# Mutations in a minibinder against a Bacteroidota GIY-YIG nuclease family protein

The binder, a 93-residue minibinder, covers a surface of its target made of an exposed β-sheet edge, an adjoining loop, and helices rich in lysine and arginine. The target is a GIY-YIG nuclease family protein from Bacteroidota, or possibly one domain of it.

Target sequence: MESPEYYIYLIESEASGIWYVGLSQNPEERLLQHNKGKSKFTSGHIPWKLLYTEKAGSIGAARKLEKYYKTSSGKRKLKKKLGR

Starting binder sequence: DDYFTEKDFEKLVDAVADAIIKEVKGKSKDEILKLIFRAMEKQPELFPGHFAFDKNGNELDPSQLSKNAVKMPSGASAQLDVFYDRVMKKLAQ

Computed backbone of the complex, before any changes:
């Protein structure tokens, strides 16, 4: 039996410079899907590069962490972590 | 042309409900949310996305990409709550 683990991942558009934060069990696979145009929002900003992943654990922990990074303080922390 | 219309939303709800209907009995909300998220991950072309922002921290709302887009809250956490409610309502029919 496998226990799923969830990650927060952050990708940056090389075309537009925007940041997109997502949840996934496999951020590398999700990045490939984004760059293949699988999601309509992100397909307009291809190519994307993976800047950051953080293991959150459970779905509940991942949801809490995503809510934090959505706040102004959370966004500032991401920028500081990545020297932006 | 159209980004995540009400028809796309209903299709996603139906697909998720069909995928989980035999597994929901006796499960907690968190367990059901795992099932929903897993089912939604298999539909990346229909998934409305999490959240995006520019270098100044201004959020971009993907539902504004189309006049027919369904209104969705930004962020996967809030979106999962919307899907949970709609899926569970459908399963109760």
């Amino acid at each position: 039996m496998e226990s799923p683990e969830y990650y927060i991942y952050l990708i940056e558009s090389e075309a537009s410079g925007i940041w997109y934060v997502g949840l996934s069990q496999n951020p590398e696979e999700r990045l490939l899907q984004h760059n293949k145009g699988k999601s309509k929002f992100t397909s307009g900003h291809i190519p994307w590069k993976l800047l950051y992943t953080e293991k959150a654990g459970s779905i509940g922990a991942a949801r809490k962490l995503e809510k934090y990074y959505k706040t102004s303080s959370g966004k500032r922390k991401l920028k500081k972590k990545l020297g932006r | 042309d159209d980004y995540f219309t009400e028809k796309d939303f209903e299709k996603l709800v139906d697909a998720v409900a069909d995928a989980i209907i035999k597994e929901v009995k006796g499960k907690s909300k968190d367990e059901i949310l795992k099932l929903i998220f897993r089912a939604m991950e298999k539909q990346p072309e229909l998934f409305p996305g999490h959240f995006a922002f520019d270098k100044n921290g201004n959020e971009l709302d993907p539902s504004q990409l189309s006049k027919n887009a369904v209104k969705m809250p930004s962020g996967a956490s809030a979106q999962l709550d919307v899907f949970y409610d709609r899926v569970m309502k459908k399963l109760a029919q």

The binder's first strand pairs with the target backbone at Trp19 and Val21. Its second and third helices cover target Leu23 and Ile59, while its acidic side chains meet target Arg63, Lys70 and Lys75. All structures and binding effects described here are computed, and none is measured. Each design is made from, and compared with, the best design so far.

## F51V/D81M

In the binder's first strand, Phe51 rests against target Val21, Glu66, Tyr69 and Lys70; in its third helix, Asp81 forms a salt bridge with target Arg63. The design underperforms the start in silico. Val51 preserves the strand pairing but packs only against Lys70, and Met81 touches Arg63 without balancing its charge. Either loss could be responsible.

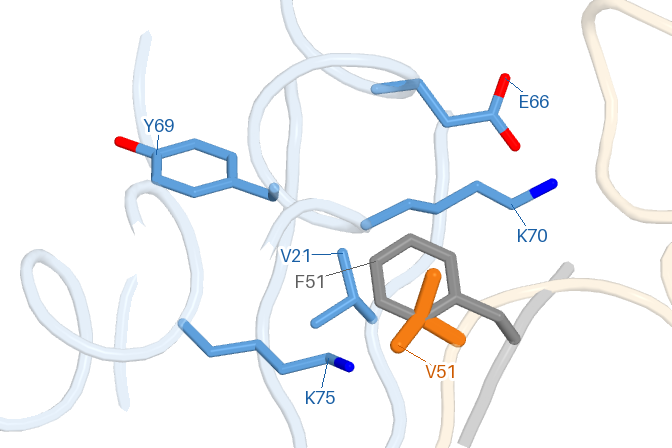
F51V beside target Val21, Glu66, Tyr69 and Lys70, with the old side chain gray, the new one orange and target residues blue. Only one of the repeated predictions is pictured each time, with dashes for its possible hydrogen bonds; the discussion ignores those that don't recur across predictions.

## E45D/F51P

Binder loop residue Glu45 grazes target Lys38 and Lys40, and the backbone of Phe51 hydrogen-bonds to target Val21. In silico, this pair underperforms, and no reliable pose emerges. Proline lacks an amide hydrogen and may disrupt strand pairing, although its effect is not isolated.

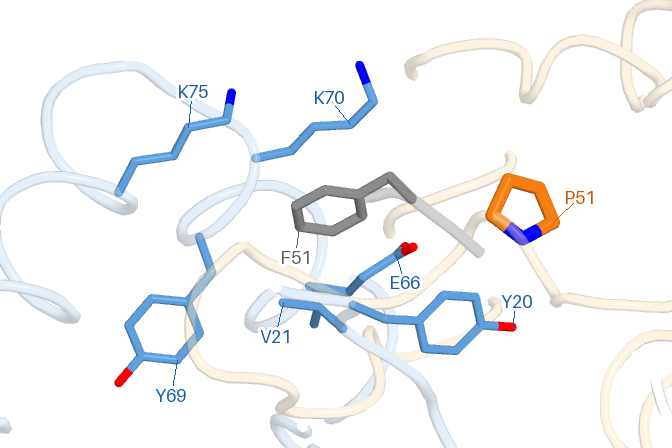
F51P, laid onto the earlier design's pose, near target Tyr20, Val21 and Lys70.

## D54Q/E59L

Asp54, in the binder's first strand, lightly contacts target Lys79, while Glu59, in its second, forms salt bridges with target Lys70 and Lys75. The design underperforms by a wide margin in silico. Its placement is uncertain, but removing two negative charges plausibly makes it a poorer match for these lysines.

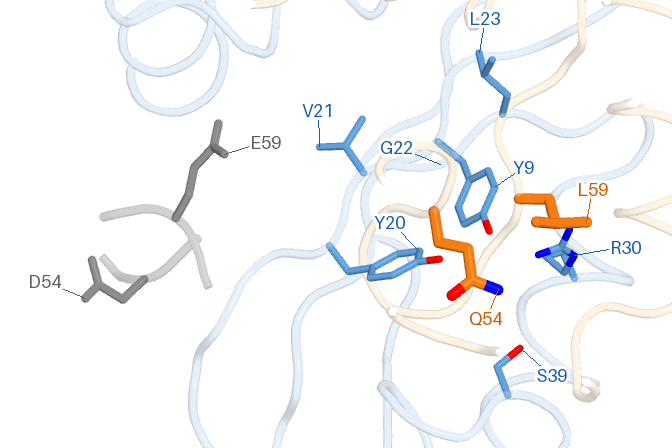
D54Q/E59L, laid onto the earlier design's pose, with target Tyr20, Val21, Leu23 and Arg30.

## D2N/F51Y

Binder Asp2, in the N-terminal loop, has no stable target contact, whereas Phe51 lies among target Val21, Glu66, Tyr69 and Lys70. This design outperforms the start in silico, and both mutations are carried forward. Tyr51 keeps the strand pairing, packs against target Val21, Lys70 and Lys75, and hydrogen-bonds to the backbone of Tyr69 and Lys70. Binder Asn2 only brushes target Lys40, so the added hydroxyl is the likelier cause.

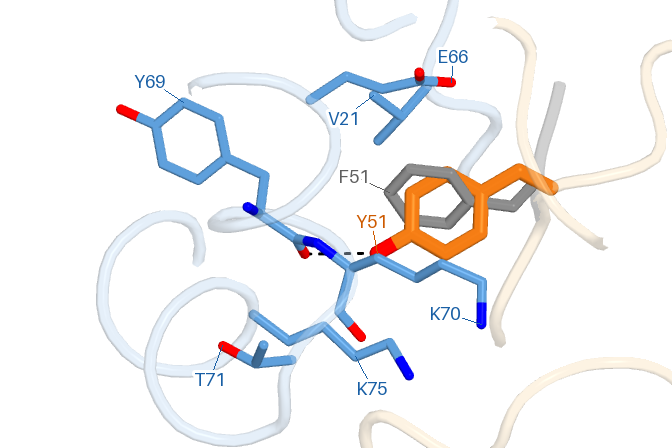
F51Y among target Val21, Tyr69, Lys70 and Lys75.

## N2I/S74Y

Binder Asn2 skims target Lys40, and Ser74, in the loop before the third helix, hydrogen-bonds to target Lys70. The result underperforms the best design so far substantially in silico. With no dependable pose, it is unclear which of the two bulkier side chains is poorly accommodated.

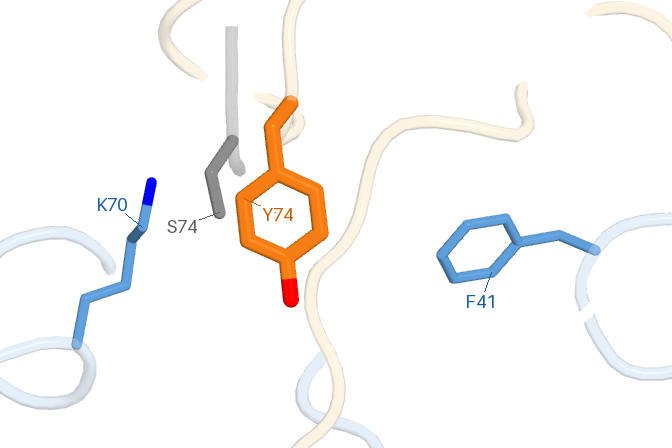
S74Y with target Phe41 and Lys70.

## F47L/A76G

Binder loop residue Phe47 lightly touches target Tyr20, Arg30 and Ser39. Ala76, in the binder's third helix, sits against target Leu23 and makes a backbone hydrogen bond to target Glu66. In silico, the design underperforms heavily and cannot be placed reliably. Glycine may loosen the helix, and leucine may support the loop less well.

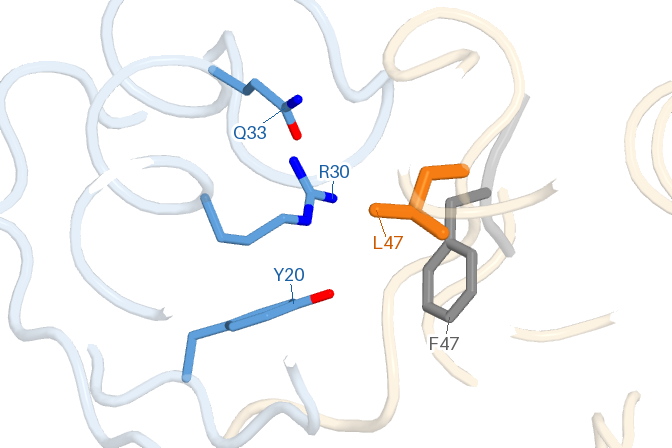
F47L near target Tyr20, Arg30 and Gln33.

## K34L

Lys34, in the binder's second helix, lies against target Pro4 and Ile59. Leucine here underperforms in silico. It keeps both contacts and adds target Tyr6, while hydrogen bonds shift elsewhere, including the loss of one from binder Tyr51 to target Tyr69. More nonpolar contact at this position appears insufficient to help.

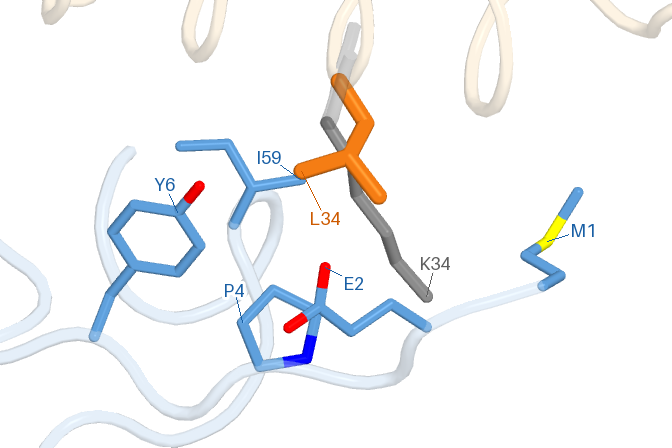
K34L beside target Pro4, Tyr6 and Ile59.

## F37H

Also in the binder's second helix, Phe37 covers target Tyr6, Leu23, Ser24 and Ile59. The mutant underperforms in silico. His37 hydrogen-bonds to Tyr6 but no longer reaches Ser24 or Ile59, suggesting that this largely hydrophobic patch prefers a larger, nonpolar ring.

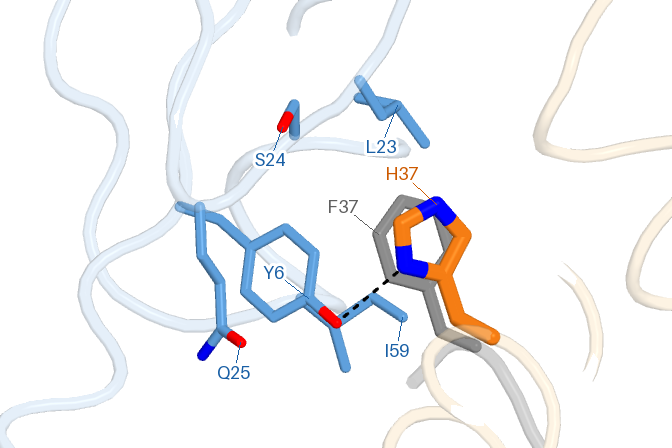
F37H with target Tyr6, Leu23, Ser24 and Ile59.

## F37V/S77E

Binder Phe37 occupies that same patch, while Ser77, in the third helix, hydrogen-bonds to target Arg63 and Glu66. Together the mutations underperform markedly in silico, leaving the pose unresolved. Valine probably covers less of the patch, and glutamate may be repelled by Glu66.

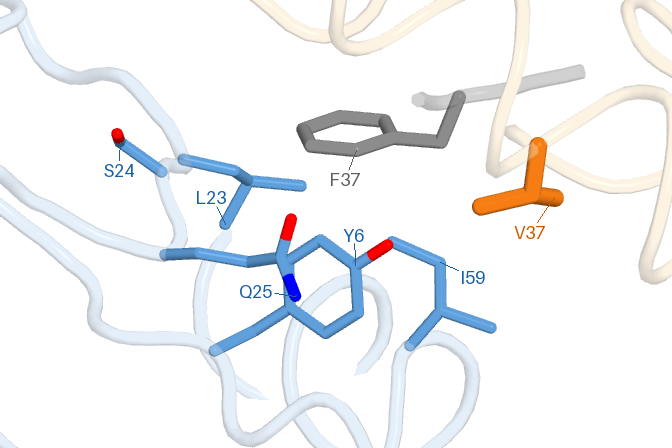
F37V with target Tyr6, Leu23 and Ile59.

## F53L/E59Y

Binder strand residue Phe53 lies against target Trp19 and Lys75, and binder Glu59 pairs with the charges of target Lys70 and Lys75. This design greatly underperforms in silico. Leu53 retains the same partners, and Tyr59 contacts both lysines and hydrogen-bonds to the Lys70 backbone. However, the salt bridges disappear, as do hydrogen bonds to target Tyr69 and Lys79. Lost charge pairing is a likely contributor.

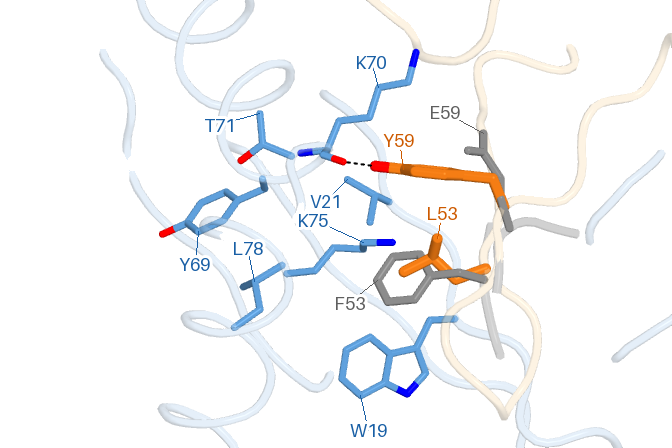
F53L/E59Y beside target Trp19, Lys70 and Lys75.

## E41R

Glu41, in the binder's second helix, just reaches target Ser24 and Gln25. In silico, arginine underperforms. It gains a hydrogen bond to target Gln25 and a salt bridge with Glu29, but the helix loses packing against target Pro4 and Ser24, which may outweigh those gains.

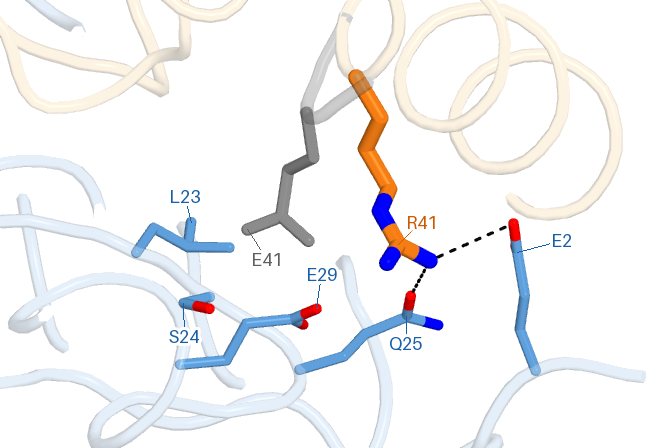
E41R near target Ser24, Gln25 and Glu29.

## G75N

Gly75, immediately before the binder's third helix, grazes target Glu66. The mutant underperforms severely in silico and yields no trustworthy pose. This turn may need the small size or backbone freedom of glycine.

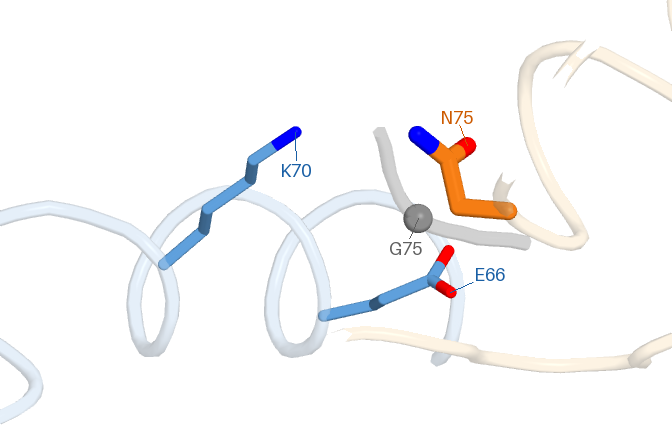
G75N with target Glu66 and Lys70.

## E45G

Binder Glu45 makes marginal contact with the target loop from Lys38 to Lys40. The glycine design underperforms in silico. A backbone hydrogen bond forms with target Lys38, while binder Phe37 loses target Ser24; these contacts do not clearly explain the result.

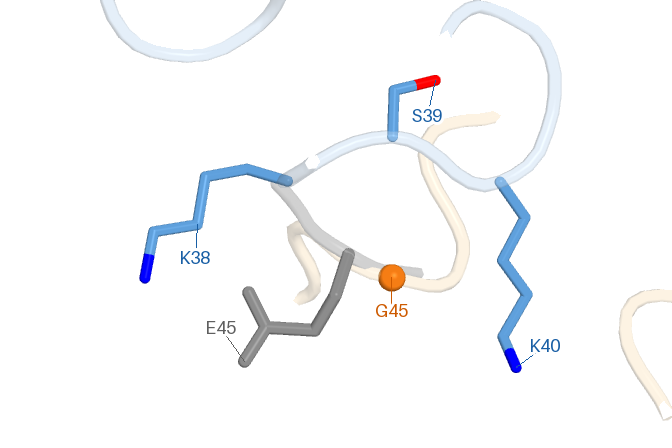
E45G beside target Lys38, Ser39 and Lys40.

## N2E/E45N

Binder Asn2 and Glu45 both lie at the fringe of target Lys40. In silico, the pair underperforms the best design so far. Glu2 remains peripheral, and Asn45 settles against Lys40. Removing negative charge beside this basic loop may be the cost.

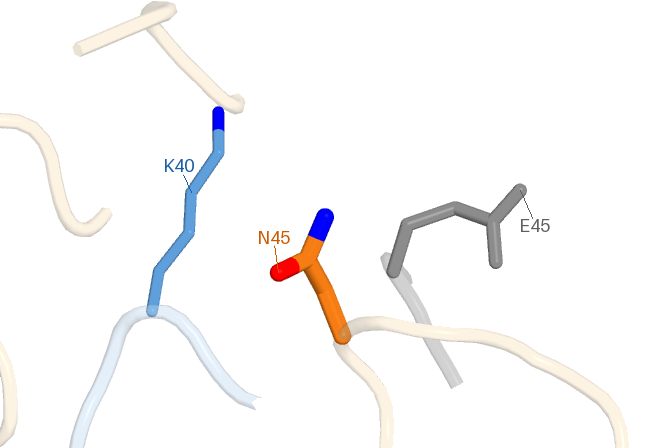
E45N near target Lys40, with the old binder laid onto the new pose.

## K34S/G75K

Binder Lys34 contacts target Pro4 and Ile59, and binder Gly75 lies close to target Glu66. By a large margin, the design underperforms in silico. No pose is reliable, but the resemblance to G75N suggests that losing the glycine could be enough.

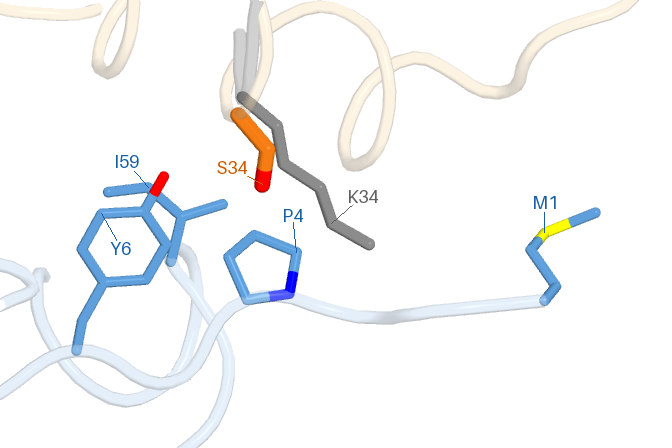
K34S with target Pro4, Tyr6 and Ile59.

## E41Y/A52K

Binder Glu41 brushes target Ser24 and Gln25, while Ala52, in the first strand, rests on target Tyr20. This combination strongly underperforms in silico, and its placement is uncertain. A long, charged lysine may crowd the paired strands, though the tyrosine could also contribute.

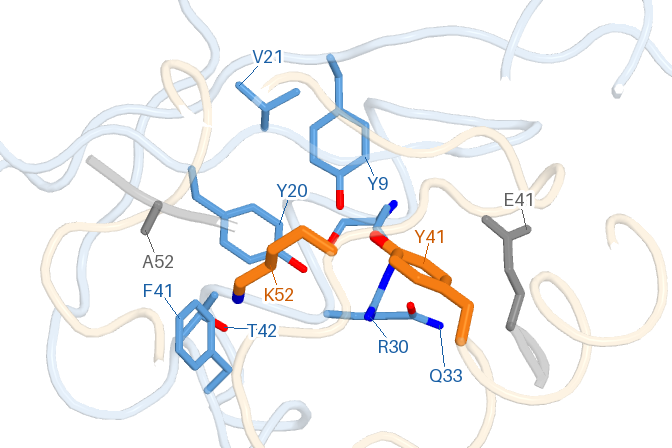
E41Y/A52K, laid onto the earlier design's pose, with target Tyr20, Arg30 and Phe41.

## H50G

His50, in the binder's first strand, leans against target Phe41. Glycine outperforms it in silico and is carried forward. The backbones of binder Gly50 and Pro48 now hydrogen-bond to target Tyr20. Removing the side chain probably lets this segment fit more closely, compensating for the lost packing.

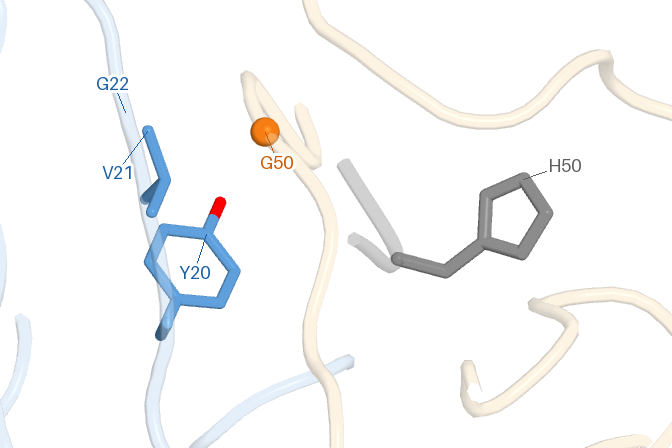
H50G near target Tyr20, Val21 and Gly22, with the old binder laid onto the new pose.

## R38M/S74Y

Arg38, in the binder's second helix, has no persistent target contact, and binder Ser74 now only grazes target Lys70. The design underperforms in silico. Met38 stays out of the interface, while hydrogen bonds involving backbone atoms link binder Tyr74 to target Lys70 and binder Tyr51 to target Glu66. These gains leave the outcome unexplained.

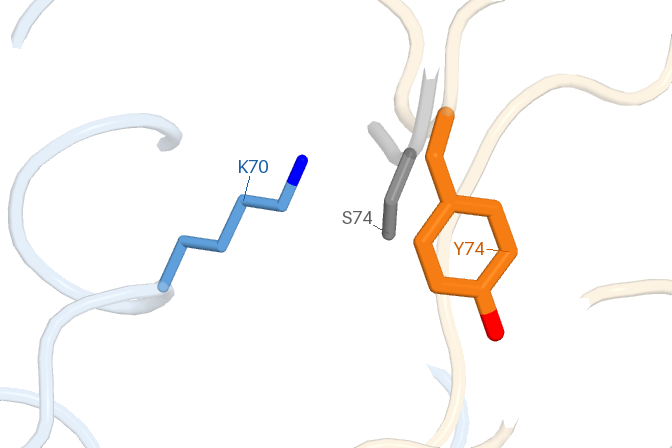
S74Y beside target Lys70.

## D1S/K34D

The binder's terminal Asp1 has no steady partner on the target, and its Lys34 now lies against target Tyr6. In silico, this design outperforms the best design so far, and both mutations are kept. Asp34 hydrogen-bonds to Tyr6 and packs against target Pro4 and Ile59, while binder Glu45 gains a backbone hydrogen bond with target Lys40. Ser1 remains unengaged, so the short hydrogen-bond acceptor at position 34 is the more probable cause.

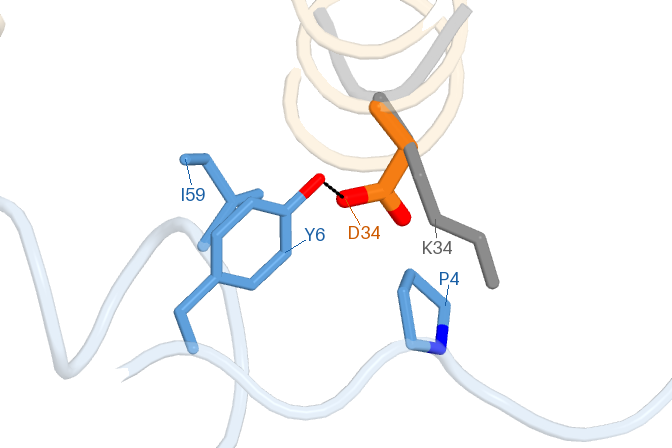
K34D among target Pro4, Tyr6 and Ile59.

## D1S/D2N/K34D/H50G/F51Y

The best design overall combines these five mutations and far outperforms the start in silico, with a confidently predicted interface.

Final binder sequence: SNYFTEKDFEKLVDAVADAIIKEVKGKSKDEILDLIFRAMEKQPELFPGGYAFDKNGNELDPSQLSKNAVKMPSGASAQLDVFYDRVMKKLAQ

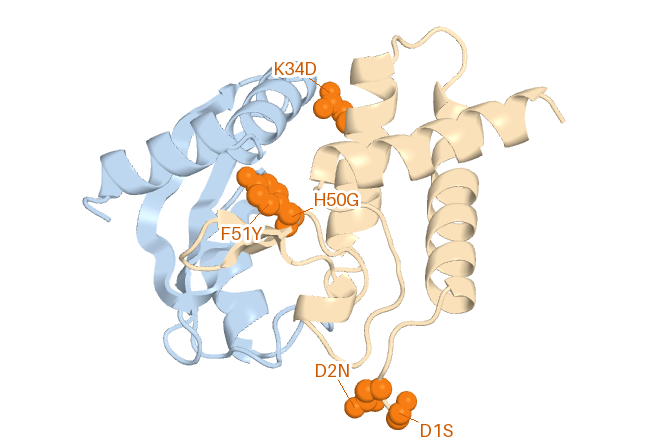
The whole final complex, with the target pale blue, the binder pale orange and side chains that differ from the start as orange spheres.

## What the target wants from a binder

The predictions favor a binder strand paired with target Trp19 and Val21, carrying glycine at position 50, tyrosine at 51, and probably a small residue at 52 and a hydrophobic one at 53. In the second helix, they favor Phe37 over target Tyr6 and Leu23, with aspartate at 34. Binder Glu59 and Asp81 appear to supply useful negative charge opposite target Lys70, Lys75 and Arg63. Compact residues at binder positions 74 to 77 seem to suit the approach to target Glu66, with the clearest evidence for Gly75.

The predictions disfavor replacing the large rings at binder positions 37 and 51 with smaller side chains, adding a side chain at 75, or giving up glutamate at 45 or 59, although several of these preferences rest on paired mutations. They also caution against judging a mutation by its new contacts alone: K34L and E41R each add some, lose others elsewhere, and weaken predicted binding.